Reshaping a nanobody against 5-formyltetrahydrofolate cyclo-ligase

The nanobody covered a surface of Paenibacillus 5-formyltetrahydrofolate cyclo-ligase where helices meet loops. This patch mixes acidic and basic side chains with nonpolar ones and stretches of exposed backbone. All structures and binding effects described here were predicted by computation, and none was measured at the bench.

Target sequence: MKGIRDSLSPETRDRLSRQASDLAVECMKQYRFASMLIYLPFRSELDTWPIIQWAWSSGVQVIVPRSQRGSREMELYDLTPEASLAAGSYGIPEPDPKTAVKYGPGQVPEVIWVPGLAFDAYGGRLGYGGGYFDTLRSRLDGEAQAAGRQPRWIGIGFQEQVIPQVPMEIHDLRLDGLVTDQGWMKFETGTGEPYHGA

Starting nanobody sequence: DVQLVESGGGLVQPGGSLRLSCAASESIFSITPMAWYRQGPGEQRELVAVILSNGNANYADSVKGRFTISRDNAKNMVYLLMSNLRPEDTAVYYCNRFNMDPWGQGTQVTVSS

The two are predicted to dock like this:
């Protein structure tokens, strides 16, 4: 699965990243999300910087995760245009923890952009094996109940990462939608819709 | 395509200055953070400076106050002005879009008396 991203040429990844980013921005505008949690891209990942730049220019709050080796939990930080960035574990981009503003307990982003190695058309997602987003889902479910609002969990990836069916276990995170370079779609509980746009 | 071409390296005495340039392909430049990295002999590549598309910049502690990163979005150029150079600044310098593939060839900076 990881080899699918690496098999795309850098030019193709950049073009498809822009297409996916444009569609993610359309999704943000349609739902009028005022805050988002999003990853910072690394190596051959889909480039999310166009989405972040759009969010800053539109007054949308950007929250980014920081993972630590040896823990399944991620710390969350506000990312502003004034932020200092650093190289974290294995060179992974992250907010500089010396100056970054933590995204405090009791707050829930309106949408969470979820990376993965593979996706399907039914809300299935194959992650990177650390359980970071599954653990985040458990934490935020509790906070969402207390806050009285539920975040949307939307996958983002290349269309070539979409497979017929992702093997899923009962506790795995299931997505509410998926954005690729070819379109975006909403999944409904128990009756998810197929792709739009392809 | 995505191309990164570094230039401006050379031999310089301690305390001297150099200005490195990086030409980036237009396809990604204006919306992507850009960074300078360096790799000394037998060392791992390390982050030196980062500049966001809006011009906000930050630096590694080892170069803070001596190096200045800048960008010209109209020309798709990134620069690193290095001043008060020291022998430990000797390295191949790489421009990159914040640790994403691909990488350029780099430009050699040698600080020696």
């Amino acid at each position: 699965m990881k080899g699918i991203r690496d098999s795309l040429s850098p030019e193709t990844r950049d073009r498809l990243s822009r297409q996916a980013s444009d569609l993610a921005v359309e999704c943000m505008k349609q739902y009028r999300f005022a805050s988002m949690l999003i990853y910072l891209p690394f190596r051959s990942e889909l480039d999310t910087w166009p989405i972040i730049q759009w969010a800053w220019s539109s007054g949308v709050q950007v929250i980014v995760p920081r993972s630590q080796r040896g823990s399944r939990e991620m710390e969350l930080y506000d990312l502003t245009p004034e932020a200092s960035l650093a190289a974290g574990s294995y060179g992974i981009p992250e907010p500089d923890p010396k100056t970054a503003v933590k995204y405090g307990p009791g707050q829930v982003p309106e949408v969470i952009w979820v990376p993965g190695l593979a996706f399907d058309a039914y809300g299935g997602r194959l992650g990177y094996g650390g359980g970071y987003f599954d653990t985040l889902r458990s934490r935020l479910d509790g906070e969402a109940q207390a806050a009285g609002r539920q975040p949307r969990w939307i996958g983002i990836g290349f269309q070539e990462q979409v497979i017929p069916q992702v093997p899923m276990e009962i506790h795995d995170l299931r997505l509410d939608g998926l954005v690729t370079d070819q379109g975006w779609m909403k999944f409904e509980t128990g009756t998810g819709e197929p792709y739009h746009g392809a | 395509d995505v191309q990164l071409v570094e230039s401006g390296g050379g031999l310089v005495q301690p305390g001297g200055s150099l200005r490195l340039s990086c030409a980036a392909s237009e396809s990604i430049f204006s919306i992507t953070p850009m960074a300078w990295y360096r790799q000394g002999p037998g060392e791992q590549r390390e982050l030196v400076a980062v500049i966001l598309s809006n011009g906000n910049a930050n630096y590694a502690d080892s170069v803070k106050g001596r190096f200045t990163i800048s960008r010209d979005n109209a020309k798709n150029m990134v620069y690193l002005l290095m001043s008060n150079l020291r022998p430990e600044d000797t390295a191949v310098y790489y421009c990159n879009r914040f640790n994403m593939d691909p990488w350029g060839q780099g430009t050699q900076v040698t600080v020696s008396s």

Residues are numbered sequentially along each chain, without an antibody numbering scheme. Every replacement was made in the nanobody, whose binding loops are CDR1, CDR2 and CDR3, and each variant was built from and compared with the best design so far.

The first variant combined p.Ile31Val in CDR1 with p.Pro102Ser in CDR3. Ile31 had rested against target Pro50, and Pro102 against target Pro10. The modelled interaction got much weaker, and no reliable binding arrangement emerged. A shorter side chain and a more flexible backbone may each have loosened the fit.

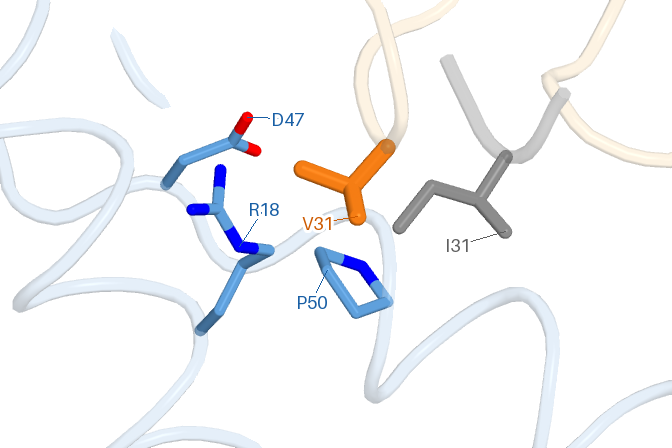
Replacement p.Ile31Val near target Arg18, Asp47 and Pro50, with the old side chain gray, the new one orange and target residues blue. Each close-up shows one of several predicted models, with close polar atoms joined by dashes; the text follows the consensus of the predictions, so the two can differ.

Next came p.Ser27Tyr and p.Pro33Glu, both in CDR1. Ser27 had no lasting contact, whereas Pro33 lay against target Trp49. The calculation strongly disfavored the pair and left the nanobody's position uncertain. Glutamate plausibly made a poor partner for the tryptophan ring, although the tyrosine could also have interfered.

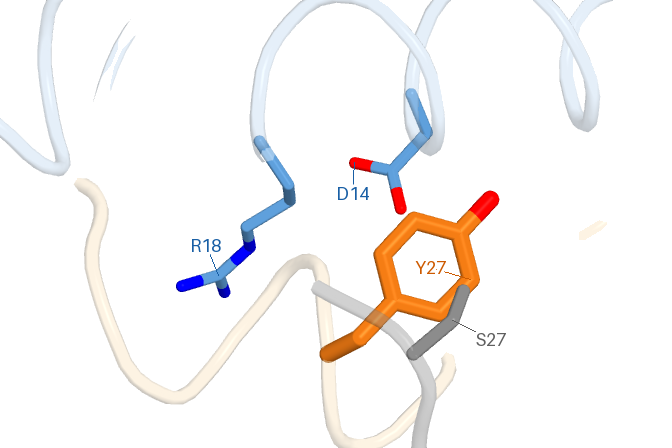
Replacement p.Ser27Tyr near target Asp14 and Arg18.

In CDR3, p.Asn99Leu was tested alone. Asn99 had touched target Phe42 and hydrogen-bonded to the backbone of Gly91, while its own backbone paired with that of Arg43. This variant was predicted to bind far more weakly, with no dependable placement. Leucine's branched shape or lack of a polar group may have suited the site poorly.

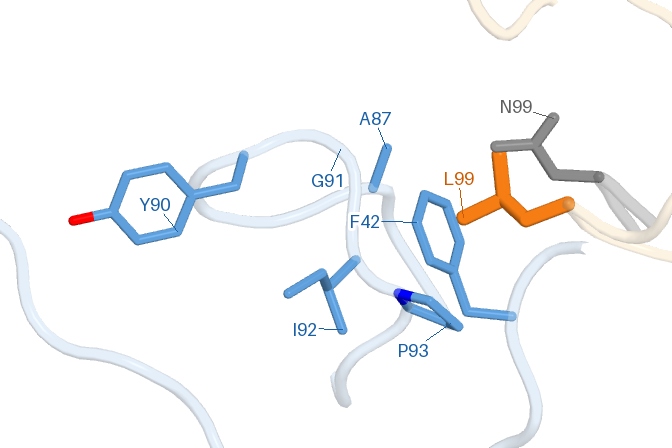
Replacement p.Asn99Leu among target Phe42, Ala87 and Tyr90 to Pro93.

Another variant paired p.Asn56Tyr in CDR2 with p.Phe98Trp in CDR3. Asn56 had hydrogen-bonded to the target backbone at Pro81, Glu82 and Ala83, and Phe98 had nestled against target Leu85 and Pro93. The changes were predicted to diminish binding greatly. No clear complex formed in the model, perhaps because one or both larger rings crowded the interface.

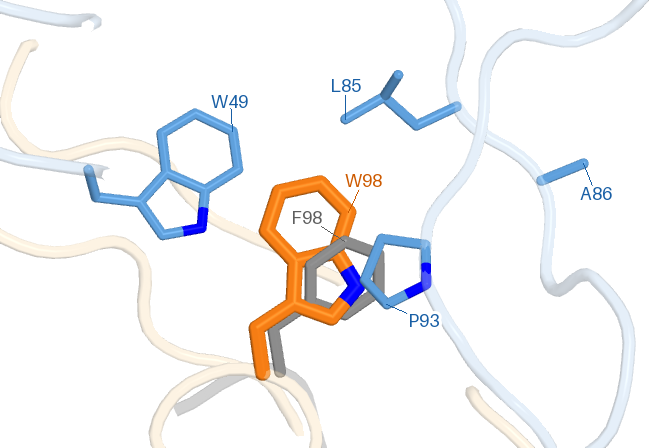
Replacement p.Phe98Trp near target Trp49, Leu85, Ala86 and Pro93.

Replacements p.Ile28Leu in CDR1 and p.Val50Ser in CDR2 altered residues that had, respectively, leaned on target Asp14 and grazed target Leu85. The modelled interaction became far weaker and its geometry uncertain. Such modest contacts do not readily explain the loss, though valine may also have supported the nanobody's own structure.

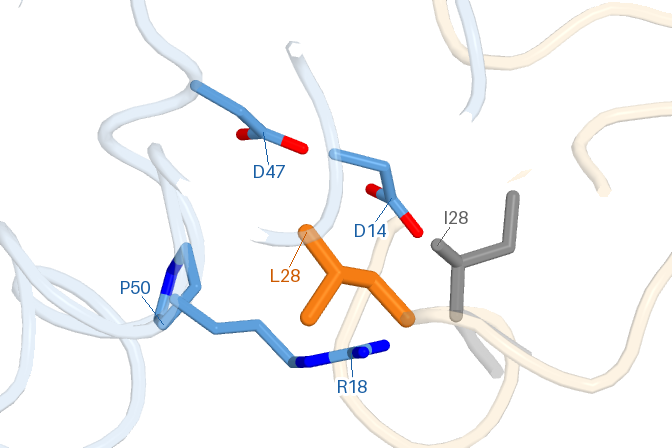
Replacement p.Ile28Leu near target Asp14, Arg18, Asp47 and Pro50.

The single replacement p.Ser27Asp put a negative charge at a CDR1 position that had made no consistent contact. Predicted binding was essentially unchanged, and the variant was not kept. The backbone of Asp27 hydrogen-bonded to target Arg18, but nanobody Ile28 lost touch with target Asp14, so gain and loss may have cancelled.

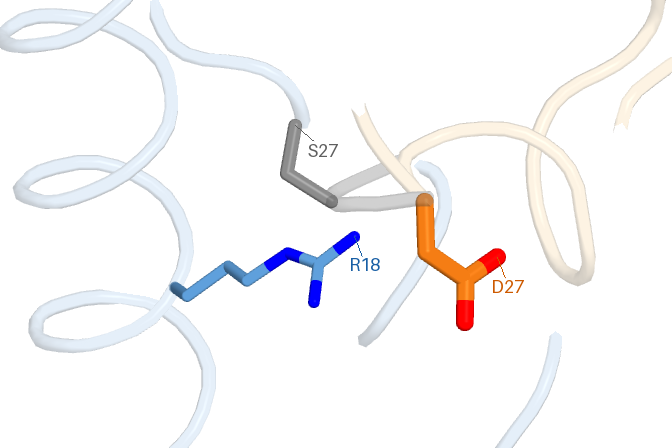
Replacement p.Ser27Asp beside target Arg18.

Then p.Asn56Ile in CDR2 was joined with p.Arg97Tyr in CDR3. Asn56 had bonded to the target's Pro81 to Ala83 backbone, and Arg97 had formed salt bridges with target Asp14 and Asp47. This combination was heavily disfavored by the calculation, which found no convincing pose. Isoleucine lacks the amide and tyrosine the charge, so either could have removed an anchor.

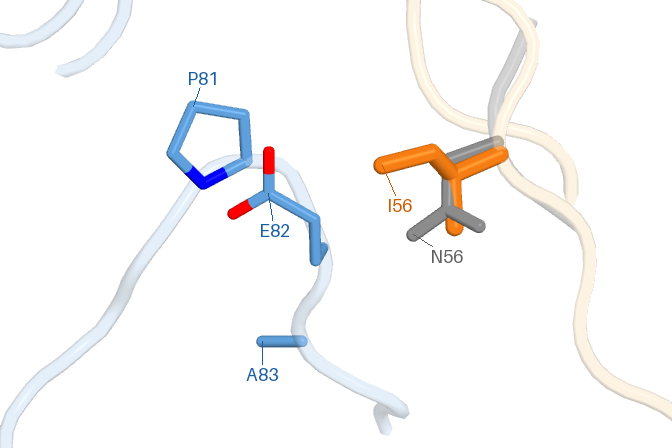
Replacement p.Asn56Ile near target Pro81, Glu82 and Ala83, with the variant overlaid on the earlier design's pose.

Within CDR3, p.Phe98Lys and p.Met100Asp exchanged nonpolar residues for charged ones. Phe98 had contacted target Leu85 and Pro93, and Met100 target Pro41 and Asp47. The nanobody was predicted to bind much more weakly and could not be placed reliably. Lysine gave up the aromatic surface, and aspartate may have been repelled by target Glu45 and Asp47.

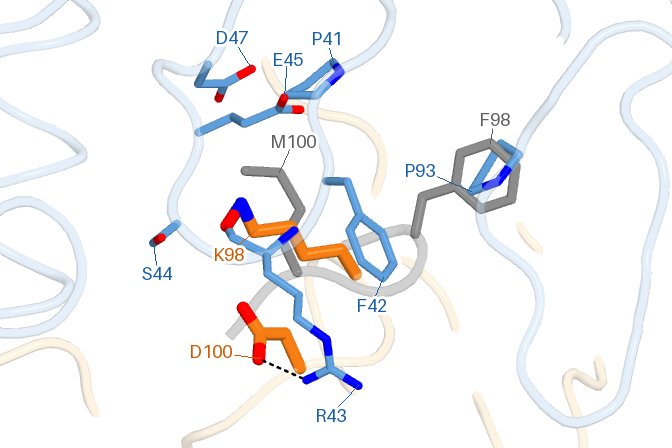
Replacements p.Phe98Lys and p.Met100Asp near target Pro41 to Glu45, Asp47 and Pro93.

A further variant carried p.Ile31Gly in CDR1 and p.Asn99Tyr in CDR3. Ile31 had covered target Pro50, while Asn99 had engaged target Phe42, Arg43 and Gly91. Modelled binding weakened sharply, leaving no trustworthy arrangement. Glycine removed a nonpolar side chain and may have slackened CDR1, but its effect could not be separated from the tyrosine's.

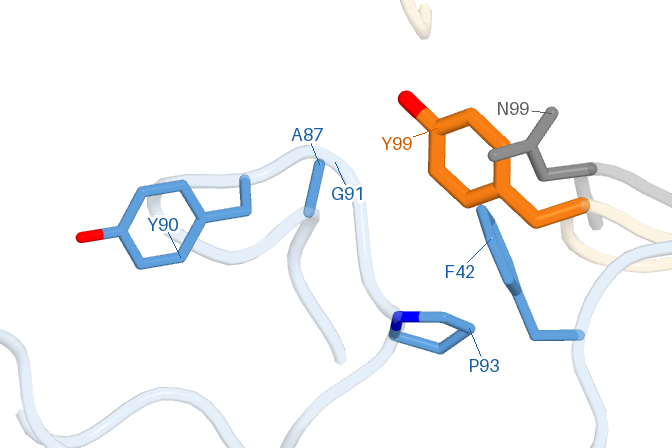
Replacement p.Asn99Tyr among target Phe42, Ala87, Tyr90, Gly91 and Pro93.

Replacement p.Ile31Val, at the contact with target Pro50, was also combined with p.Asn58Lys in CDR2. Asn58 had touched target Ser84 and hydrogen-bonded to the backbone of Leu85. The pair was predicted to diminish binding, and the pose was again doubtful. Valine's shorter reach or the loss of the asparagine's bond could have been responsible.

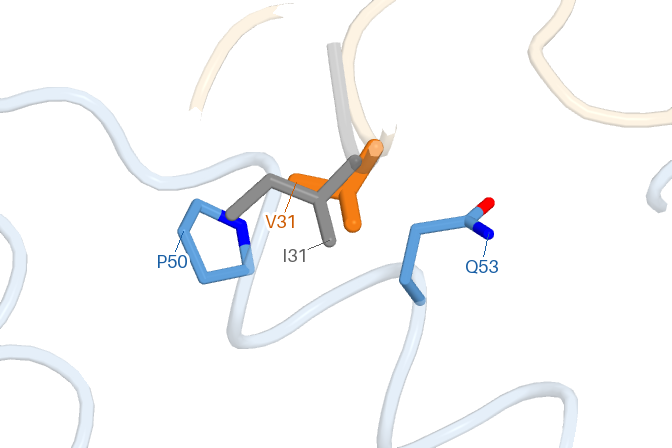
Replacement p.Ile31Val near target Pro50 and Gln53.

In CDR2, p.Ser53Gly accompanied p.Asn56Asp. Ser53 had only brushed target Gln53, whereas Asn56 had bonded to the target backbone around Glu82. The calculation disfavored this variant by a wide margin and gave no firm placement. Aspartate cannot donate the amide's hydrogen bonds and may have been repelled by Glu82, while glycine may have loosened the loop.

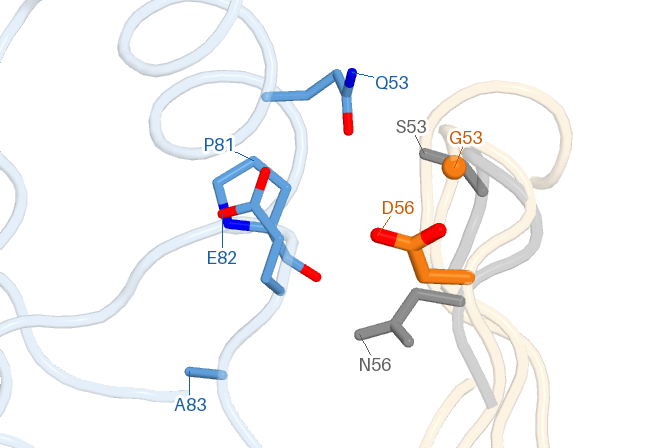
Replacements p.Ser53Gly and p.Asn56Asp near target Gln53 and Pro81 to Ala83.

The pair p.Pro33Leu in CDR1 and p.Leu52Tyr in CDR2 changed residues that had lain against target Trp49 and Trp56, respectively. The modelled interaction got much weaker, with no well-defined complex. Either larger side chain may have fitted badly, and losing proline could have altered the shape of CDR1.

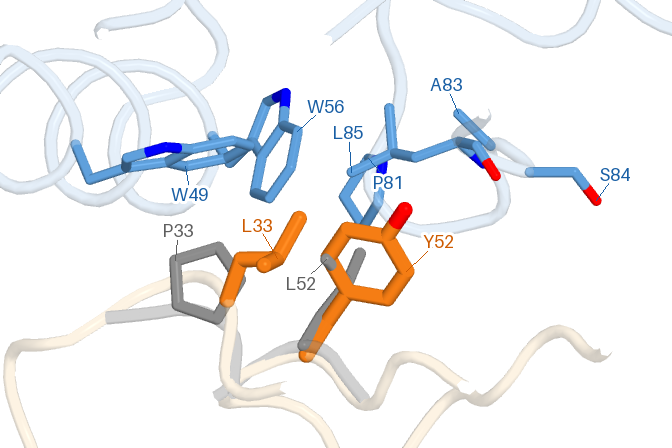
Replacements p.Pro33Leu and p.Leu52Tyr near target Trp49, Trp56, Pro81 and Ala83 to Leu85, with the variant overlaid on the earlier design's pose.

On its own, p.Ser53Leu enlarged the CDR2 residue that had skimmed target Gln53. Binding was predicted to be far weaker, and the orientation was unresolved. That slight contact explains little, but the position may have lacked room for leucine.

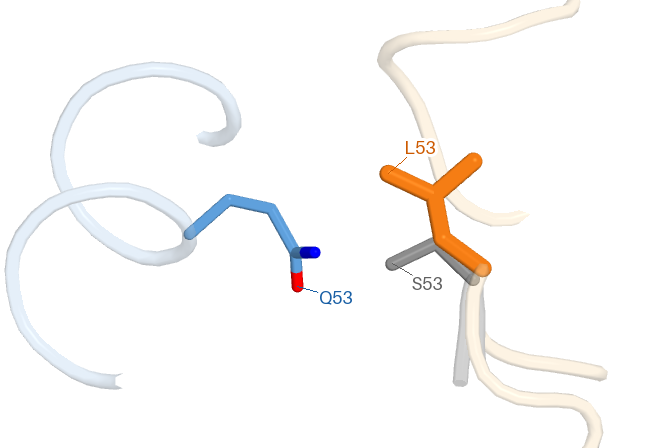
Replacement p.Ser53Leu beside target Gln53.

Next, p.Thr32Tyr in CDR1 was combined with p.Leu52Met in CDR2. Thr32 had scarcely reached target Asp47, and Leu52 had rested on target Trp56. The modelled interaction got stronger, and this became the best design so far. Tyr32 hydrogen-bonded to Asp47 and lay against both it and Trp49, while Met52 settled against target Ser84 and Leu85. Nanobody Ile28 moved from target Asp14 to Arg18, and nanobody Glu26 formed a salt bridge with Arg18, though it also approached the like-charged Asp14. Nanobody Asn56 lost its bonds to target Pro81 and Ala83. Tyrosine's reach and methionine's flexibility may together have outweighed these costs.

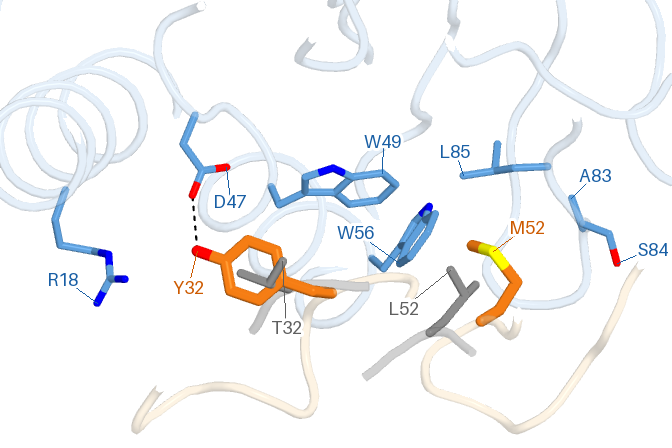
Replacements p.Thr32Tyr and p.Leu52Met near target Arg18, Asp47, Trp49, Trp56 and Ala83 to Leu85.

Onto that design went p.Ile28Ser in CDR1 and p.Met100Arg in CDR3. Ile28 had leaned on target Arg18, and Met100 on target Pro41 and Asp47. The variant was predicted to bind more tightly, and both replacements were carried forward. Ser28 hydrogen-bonded to Arg18. Arg100 lay along target Pro41 and Phe42 and bonded to the backbone of Arg43 and Glu45, although nanobody Ile31 lost a contact with target Trp49. Arginine probably suited this acidic loop by combining a long stalk with a hydrogen-bonding tip, but serine may have contributed too.

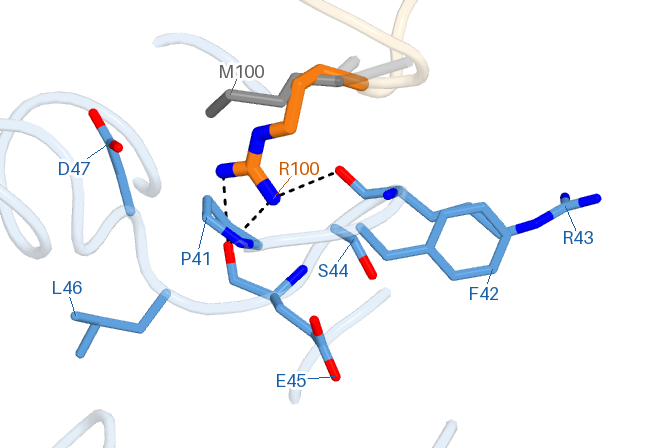
Replacement p.Met100Arg beside the target segment from Pro41 to Asp47.

The following variant added p.Phe29Leu in CDR1 and p.Phe98Tyr in CDR3. Phe29 had no persistent contact, while Phe98 sat against target Leu85 and Pro93. The calculation favored the pair, making this the best design so far. Leu29 likewise had no lasting contact. Tyr98 kept the ring contacts and added hydrogen bonds to the target backbone at Ala86 and Glu94. Nanobody Val50 and Asn58 came against target Leu85 and Ala87, respectively, while Ser28 lost its bond to target Arg18. The added hydroxyl offers the likeliest explanation, though an indirect effect of Leu29 remains possible.

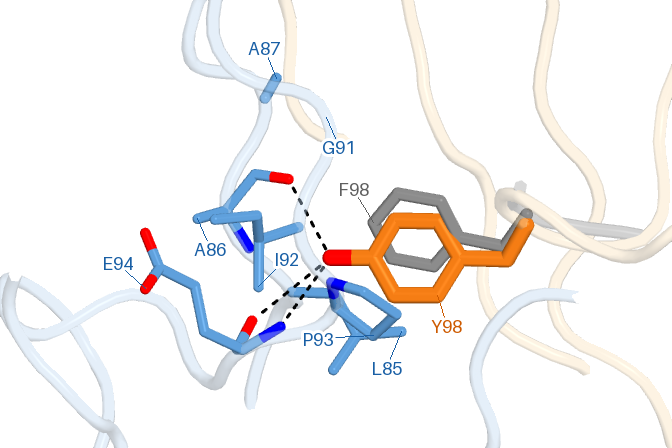
Replacement p.Phe98Tyr among target Leu85 to Ala87 and Gly91 to Glu94.

In CDR3, p.Arg97Ile was then paired with p.Arg100Lys. Arg97 had formed a salt bridge with target Asp14, while Arg100 had touched target Pro41 and bonded to the backbone of Phe42, Arg43 and Glu45. These replacements were predicted to diminish binding severely and were discarded. Ile97 made no stable contact, Lys100 paired with Asp14 instead of the loop, and nanobody Val50 lost contact with target Leu85. Keeping a salt bridge apparently could not compensate for the missing backbone bonds.

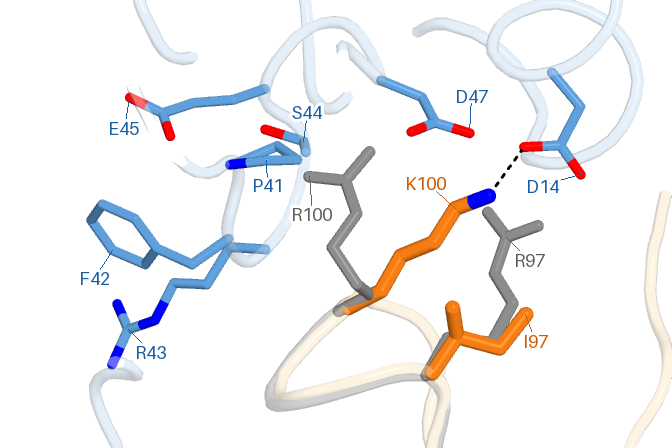
Replacements p.Arg97Ile and p.Arg100Lys near target Asp14, Pro41 to Glu45 and Asp47.

Replacement p.Asn99Tyr returned, this time alone, in CDR3 of the best design so far. Asn99 had touched target Phe42 and bonded to the backbone of Arg43 and Gly91. The change was predicted to boost binding and was kept. Tyr99 preserved the backbone pairing with Arg43 and, in place of the Gly91 bond, spread against target Phe42, Gly91, Ile92 and Pro93. Nanobody Ser53 gained a hydrogen bond to target Gln53, and nanobody Asp1 lost contact with target Glu11. The flat ring probably covered this surface in a way leucine could not. Its earlier poor showing may have reflected the accompanying p.Ile31Gly or the different neighboring residues.

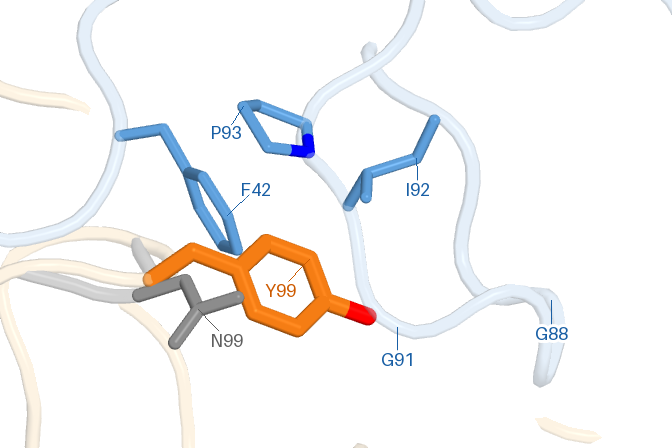
Replacement p.Asn99Tyr among target Phe42, Gly88, Gly91, Ile92 and Pro93.

That variant was the best overall, with a confidently modelled interface and far tighter predicted binding than the starting nanobody. It carried p.Ile28Ser, p.Phe29Leu, p.Thr32Tyr, p.Leu52Met, p.Phe98Tyr, p.Asn99Tyr and p.Met100Arg.

Final nanobody sequence: DVQLVESGGGLVQPGGSLRLSCAASESSLSIYPMAWYRQGPGEQRELVAVIMSNGNANYADSVKGRFTISRDNAKNMVYLLMSNLRPEDTAVYYCNRYYRDPWGQGTQVTVSS

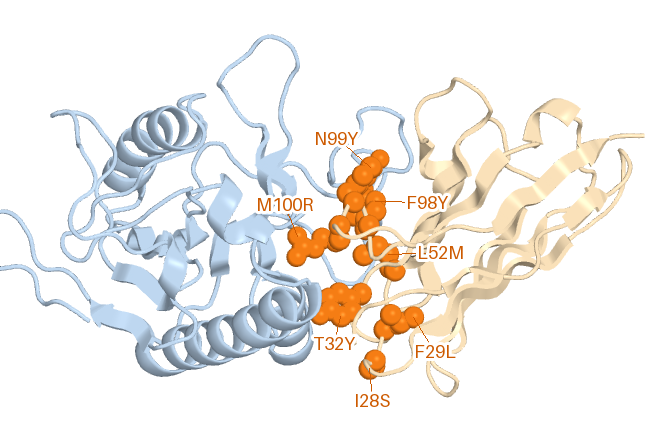
The whole final complex, with the target pale blue, the nanobody pale orange and side chains that differ from the start as orange spheres.

Taken together, the predictions favored a CDR3 that combined ring contacts with hydrogen bonds to the target's loop backbones. They favored tyrosine at nanobody position 98 against target Leu85 and Pro93, tyrosine at 99 against target Phe42 and Gly91 to Pro93, and arginine at 100 along target Pro41 to Glu45, with Arg97 retained opposite target Asp14. In CDR1, they favored Tyr32 at target Asp47 and Trp49, flanked by nonpolar Ile31 and Pro33. In CDR2, the preferred design placed flexible Met52 against target Leu85, small Ser53 beside target Gln53, and asparagines at 54, 56 and 58 along the target backbone.

The calculations disfavored leucine at nanobody position 53 and at 99, each tested alone. Variants that shortened Ile31, replaced Pro33, Asn56 or Arg97, put tryptophan or lysine at 98, or put aspartate or lysine at 100 also fared poorly. Each of those changes came with a second replacement, so they are tentative warnings about what to avoid.